Side-chain swaps in a minibinder against a flavoprotein domain-containing protein

A tryptophan in a helix near the C-terminus, flanked by hydrophobic and charged side chains, marked the binding site on the target, a flavoprotein domain-containing protein from Alphaproteobacteria. All structures and binding outcomes described here were computed, and none was measured.

Target sequence: MVKNSKDKYWAWALTGSGHFFDECIDIISGLNRVDIFVSQAAEEVLRMYKKNNSLPGESRIFRDNTASAVPVGRFYQGIYHTLVMAPISSNTVAKCVYGISDNLATNVFAQAGKCRTYSICFACDTAPELESMAPKGMVKVFPRKIDLTNVKKLEKFKQTKVVDSMNGLKQEIEKREIWLKKFYS

Starting binder, 63 residues: FSIDEEEYEAAIDRFQKEENITAEEDEDGFLVFYDKDTGEYISSEEFLEQVFDYYEEERRRRQ

Predicted structure:
């Protein structure tokens, strides 16, 4: 239950999708009371862009290479009013949809679902503007039909909102903050 | 696009009044909504979607 939400935290799971990573970190930096769950792939992205120090210094950071059961147990304790899964790859979406919880990010999603914690997911790999560098130069990357199908399945999960853009993500966070103030203060 | 907090809060109140919907708790203490006209419960997710649509429609009409 999400009563007294002003004492509770955001949970934010970062995955290793390189698209929109900096933008998501910017959003995190503007939020109060955020715990950050960093996948192994996201740690590589942070190191690659030399962004290891960009995360808010007051946030707790949980990493994939630690005892993952301890961080996810925090959902049972009622610490989190909202989970944000952003950015997430099509692989992460598939795991979430099929109940595979084999890493920190997918464990966090599964526990949020079991606790009925509201989840906002940014499925960035199916955004229409994605391109990839190949040996012959830039090529347009098309989402596979299975990837699009999995996003639609994720959209049907209870307590789950899926967005496909940074503007959509920002809007859902704004909506959630006002909602929590209105109904859970 | 940025949400005007006071306008959105007011839209929630107006929508609840116009549609005769009350906020309640289910058996496990989670937020649900009750439509007094139909006698049916509305999930929080469905209510959130409906009220935001209502808010956006109000903003559009004011332009």

The binder initially met target Ile178, Trp179 and Phe183 with hydrophobic side chains from its helices and strands, while acidic residues paired with nearby lysines and an arginine. Each mutant was compared with the parent, the best design up to that point. Swapped residues belong to the binder, and their contact partners to the target.

Glu45Lys, in helix 2, was predicted to impair binding severely. The glutamate had hydrogen-bonded to Gln159, whereas the lysine lay against Asp7, Lys8 and Gly78 in a different binding pose. With the whole binder repositioned, the local effect of the lysine was hard to judge.

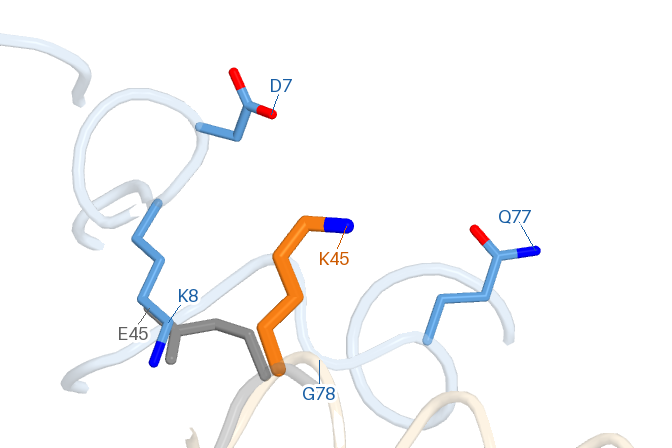
Glu45Lys near target Asp7, Lys8, Gln77 and Gly78, with the old binder overlaid on the new pose (old side chain gray, new orange, target residues blue). Only one of the repeated predictions is pictured each time, with dashes for its possible hydrogen bonds; the description keeps to bonds found in a majority of the models.

Gly29Lys, in strand 2, came out far behind in the prediction. Both residues only grazed Met1, so the contacts offered no explanation. The binder's fold may have needed the backbone freedom of glycine.

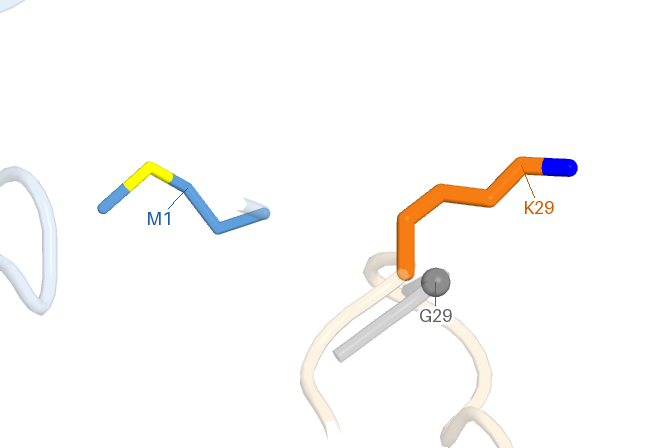
Gly29Lys beside target Met1.

With Glu5Tyr, Asp26Thr and Phe30Glu together, predicted binding was sharply reduced. In helix 1, Tyr5 kept contact with Ile178 and reached Glu174 and Glu177, but gave up the salt bridge to Lys181. On the strands, Thr26 and Glu30 both let go of Arg116, as did the unchanged Asp28. Release of this arginine plausibly contributed, although no swap was isolated.

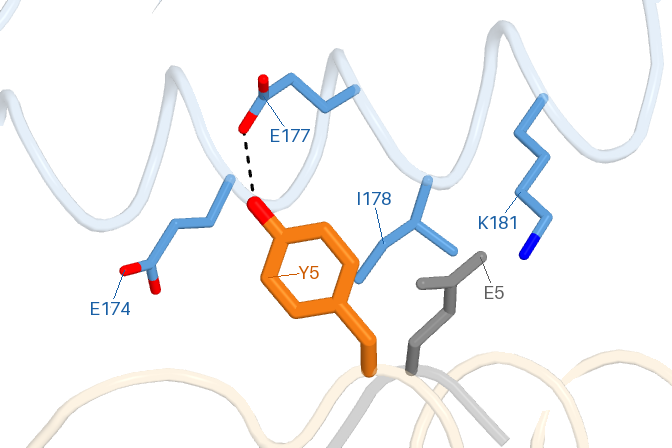
Glu5Tyr with target Glu174, Glu177, Ile178 and Lys181.

Leu48Met, in helix 2, was predicted to improve binding. The leucine had rested on Trp179, and the methionine kept that contact while also reaching Tyr118. Its longer, unbranched chain probably adapted better to the aromatic surface. This mutant became the parent.

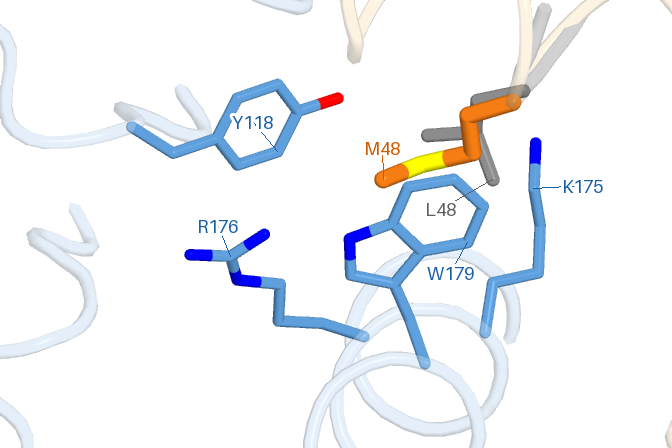
Leu48Met with target Tyr118, Lys175, Arg176 and Trp179.

Ser44Glu, in the same helix, was predicted to be advantageous. Where serine had hardly reached Trp179, glutamate formed a salt bridge with Arg176 and both packed against and hydrogen-bonded to Trp179 and Tyr184. A long acidic side chain appeared well matched to the arginine and to the polar groups on these rings. Binder Ile12 and Val51 also gained contact with Trp179, though Leu31 lost it. The swap was carried forward.

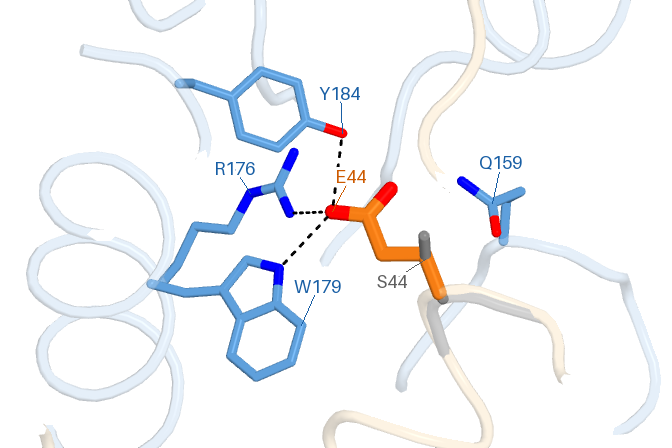
Ser44Glu with target Gln159, Arg176, Trp179 and Tyr184.

Glu56Asn left predicted binding essentially unchanged, and the parent was kept. This helix 2 glutamate had merely brushed Gln171, so the asparagine, which made no lasting contact, had little to lose.

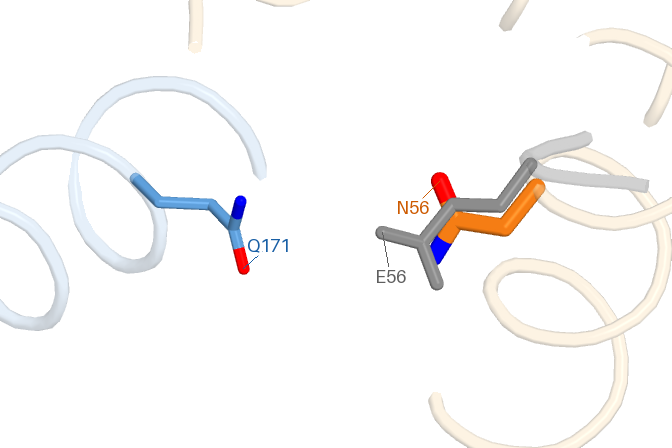
Glu56Asn near target Gln171.

Ile12Thr, in helix 1, was predicted to be tolerated but was not adopted. The smaller, more polar threonine stayed on Lys182 and Phe183 and lost Trp179. A new contact between binder Gln16 and Phe183 may have compensated.

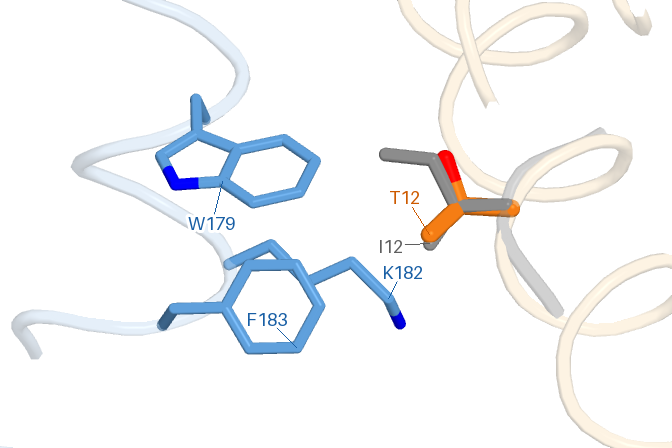
Ile12Thr with target Trp179, Lys182 and Phe183.

Glu49Asp, in helix 2, came out about level with the parent, which was retained. The glutamate had paired with Lys161 and Lys175 while lying close to the like-charged Glu172. The shorter aspartate kept only Lys161, perhaps trading an attraction for relief from a repulsion.

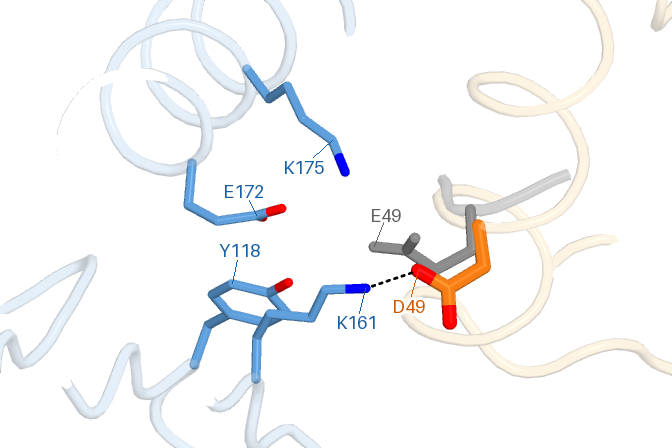
Glu49Asp with target Tyr118, Lys161, Glu172 and Lys175.

The combination of Tyr8Arg, Leu31Gln and Phe52Tyr was predicted to be highly damaging, and no reliable binding pose emerged. In the parent, Tyr8 had covered Ile178, Leu31 had lain on Phe183 and Tyr184, and Phe52 had rested on Gln171 and Lys175. Making all these packing residues more polar probably weakened the hydrophobic face, but their separate effects were unresolved.

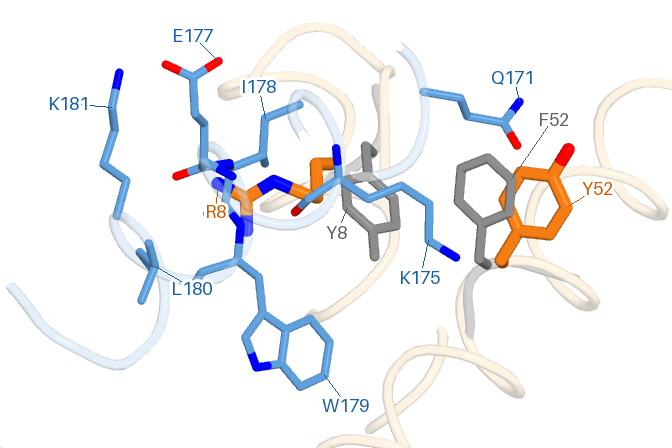
Phe52Tyr and Tyr8Arg overlaid on the parent's pose, with target residues including Gln171, Lys175, Ile178 and Trp179.

Predicted binding was about the same after Phe30Tyr, in strand 2, and the parent stood. Either ring lay against Arg116, a common pairing of aromatic and arginine side chains, and the hydroxyl added no evident contact.

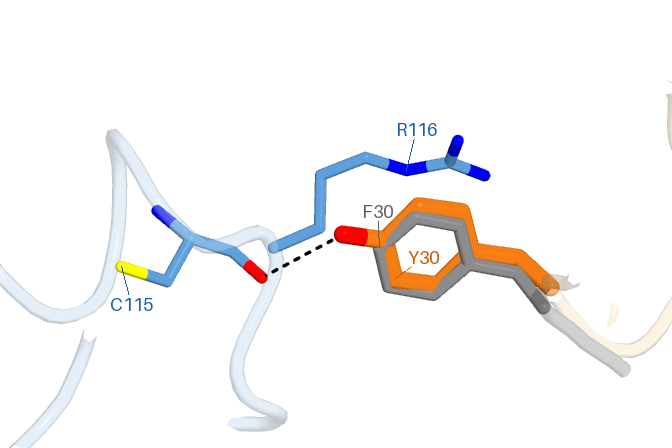
Phe30Tyr with target Cys115 and Arg116.

Glu9Asp, in helix 1, was predicted to be neutral and was set aside. The side chain exchanged packing on Ile178 for packing and a salt bridge with Lys182, apparently an even trade.

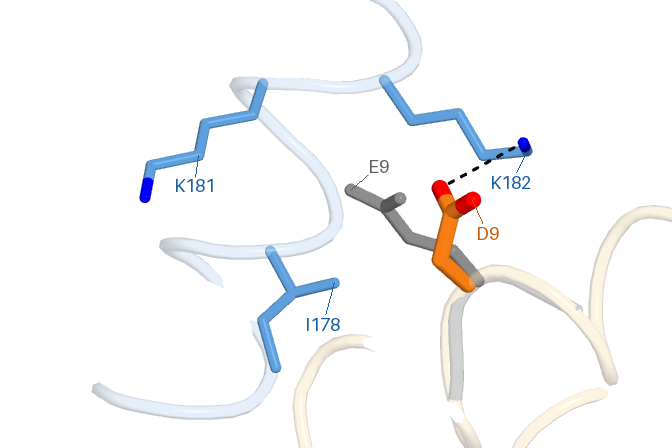
Glu9Asp with target Ile178, Lys181 and Lys182.

Ile3Val, Glu9Leu and Glu45Lys together came out ahead in the prediction. In the N-terminal loop, Val3 kept the backbone hydrogen bond to Glu174 and the packing on Ile178, but lost Lys175. Leu9 set a nonpolar chain against Ile178 and extended to Lys182. Lys45 gave up the glutamate's bond to the Gln159 backbone, packed on Tyr118, Lys158 and Thr160, and hydrogen-bonded to the backbones of Glu155, Phe157 and Thr160, where carbonyl oxygens would suit its ammonium group.

Glu45Lys alone had fared badly in the starting binder, so its effect seemed to depend on context, possibly on Glu44 and Met48 steadying helix 2. No single swap could be credited, and all three passed into the new parent.

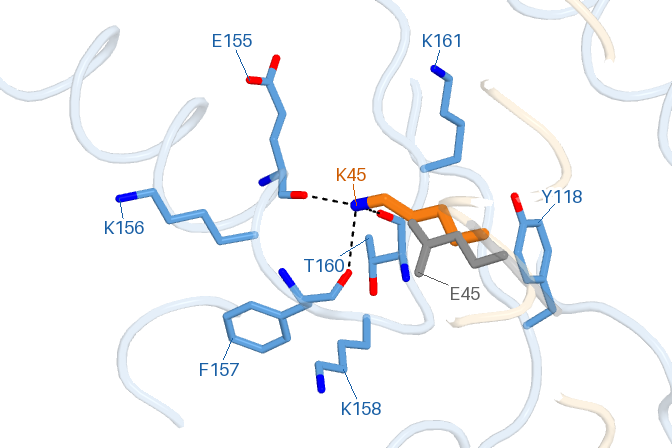
Glu45Lys with target Tyr118 and the stretch from Glu155 to Lys161, including Phe157, Lys158 and Thr160.

Glu25Lys, in strand 1, was predicted to be tolerated, with no gain to carry forward. The charge reversal removed a salt bridge to Lys3 and left no stable contact, suggesting that this pair contributed little.

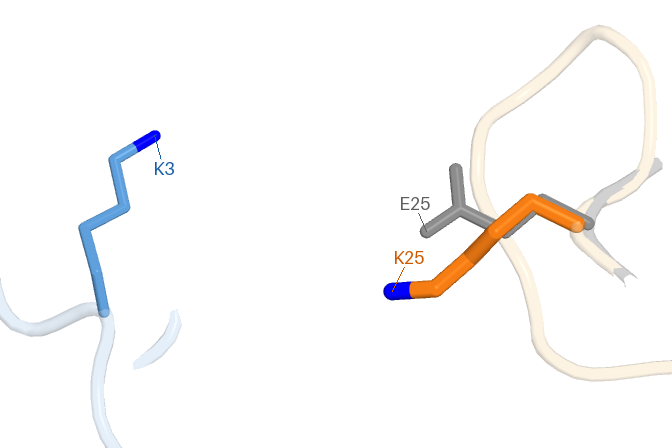
Glu25Lys near target Lys3.

Glu44Ile, Met48Tyr and Phe52Glu, all in helix 2, were jointly predicted to impair binding greatly, and the complex could not be modelled with confidence. Isoleucine could not reproduce the polar bonds of Glu44, tyrosine put a rigid ring where methionine had fitted against Lys175 and Trp179, and glutamate removed the ring that had lain on Gln171 and Lys175. Any of these could have been responsible.

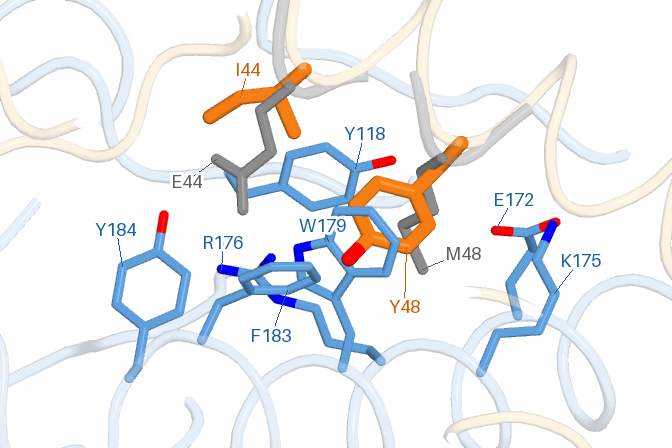
Glu44Ile and Met48Tyr overlaid on the parent's pose, with target residues including Lys175, Arg176, Trp179 and Tyr184.

Glu44Gly on its own strongly reduced predicted binding. Glycine retained only a glancing contact with Trp179 and lost the bonds to Arg176, Trp179 and Tyr184. This supported a central role for the glutamate, although glycine may also have loosened the helix.

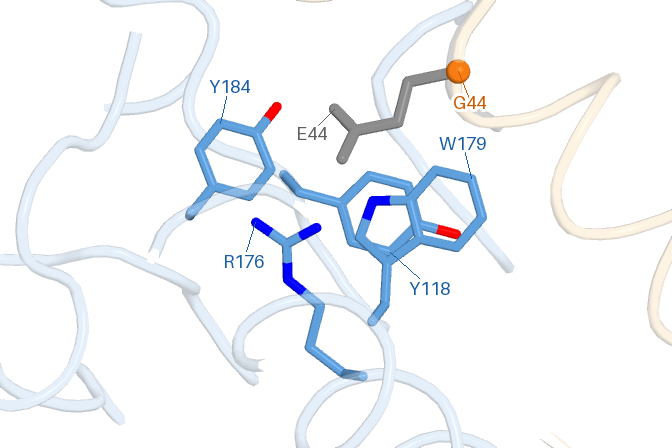
Glu44Gly with target Tyr118, Arg176, Trp179 and Tyr184.

Phe33Lys, in strand 2, was predicted to be damaging. The phenylalanine had packed against Trp179 and Phe183, while the lysine made no persistent contact. A charged chain was probably a poor substitute on this aromatic patch.

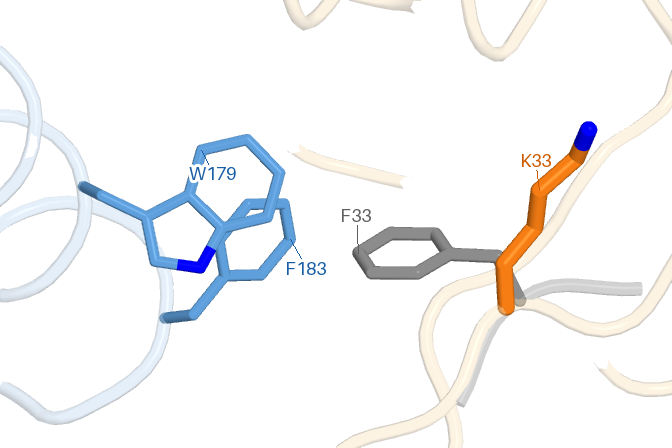
Phe33Lys with target Trp179 and Phe183.

The mutant carrying Phe30Trp, Glu44Asp and Phe47Val fell far behind in the prediction. Trp30 left Met1 and Arg116 for Gly78, and binder Asp28 lost its salt bridge to Arg116. Asp44 still paired with Arg176 but lacked the hydrogen bonds to Trp179 and Tyr184. Val47 scarcely reached Trp179, on which the phenylalanine had packed, and binder Val51 lost it too. Thinner coverage of the tryptophan and arginine was a likely cause, though the swaps were not separated.

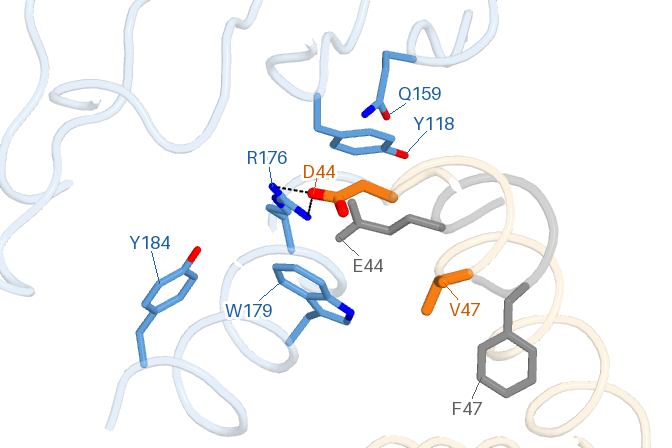
Glu44Asp and Phe47Val with target Tyr118, Gln159, Arg176, Trp179 and Tyr184.

With Leu31Trp, in strand 2, predicted binding was practically unchanged, so the leucine stayed. The tryptophan preserved packing on Phe183 and Tyr184 and added hydrogen bonds to both. These gains may have been offset elsewhere, as binder Glu44 lost Arg176, Ala23 lost Phe183 and Met48 lost Lys175.

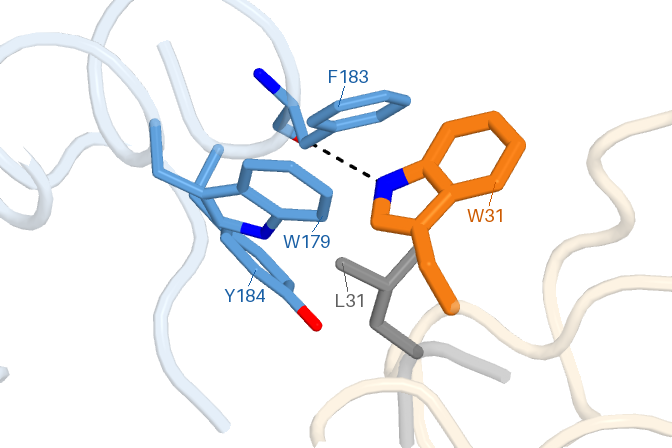
Leu31Trp with target Trp179, Phe183 and Tyr184.

The best design overall carried Ile3Val, Glu9Leu, Ser44Glu, Glu45Lys and Leu48Met. It had a confidently modelled interface and was predicted to bind far better than the starting binder.

Final binder: FSVDEEEYLAAIDRFQKEENITAEEDEDGFLVFYDKDTGEYISEKEFMEQVFDYYEEERRRRQ

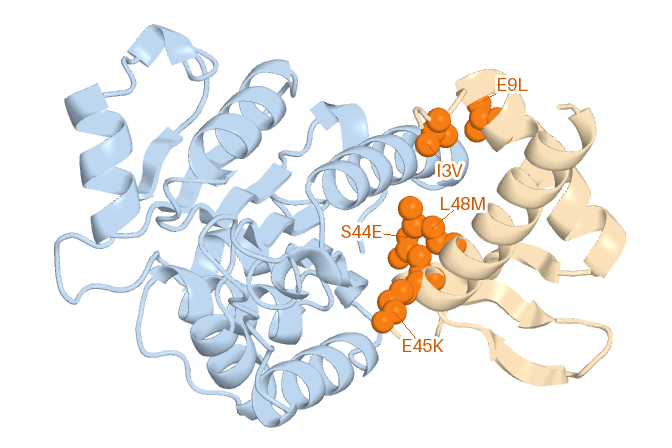
The final complex, with the target pale blue, the binder pale orange and side chains that differ from the start as orange spheres.

Overall, the predictions favored a binder that enclosed target Trp179 and Phe183 in hydrophobic side chains, with phenylalanine at binder position 33 and flexible methionine at 48, accompanied by Phe47 and Val51. They favored glutamate at 44, long enough to reach Arg176, Trp179 and Tyr184 at once. In the best design, binder Val3, Tyr8 and Leu9 covered Ile178, Phe52 lay on Gln171 and Lys175, and Phe30 and nearby aspartates held Arg116. Lysine at 45 suited the target backbone around Phe157, but was favored only alongside other swaps.

Binder positions 12, 25, 49 and 56 accepted the swaps tested, as did 30 with tyrosine and 31 with tryptophan, all without predicted gain. The predictions argued against glycine at 44, lysine at 29 or 33, and combined swaps that made the packing face more polar or withdrew side chains from Trp179 and Arg116.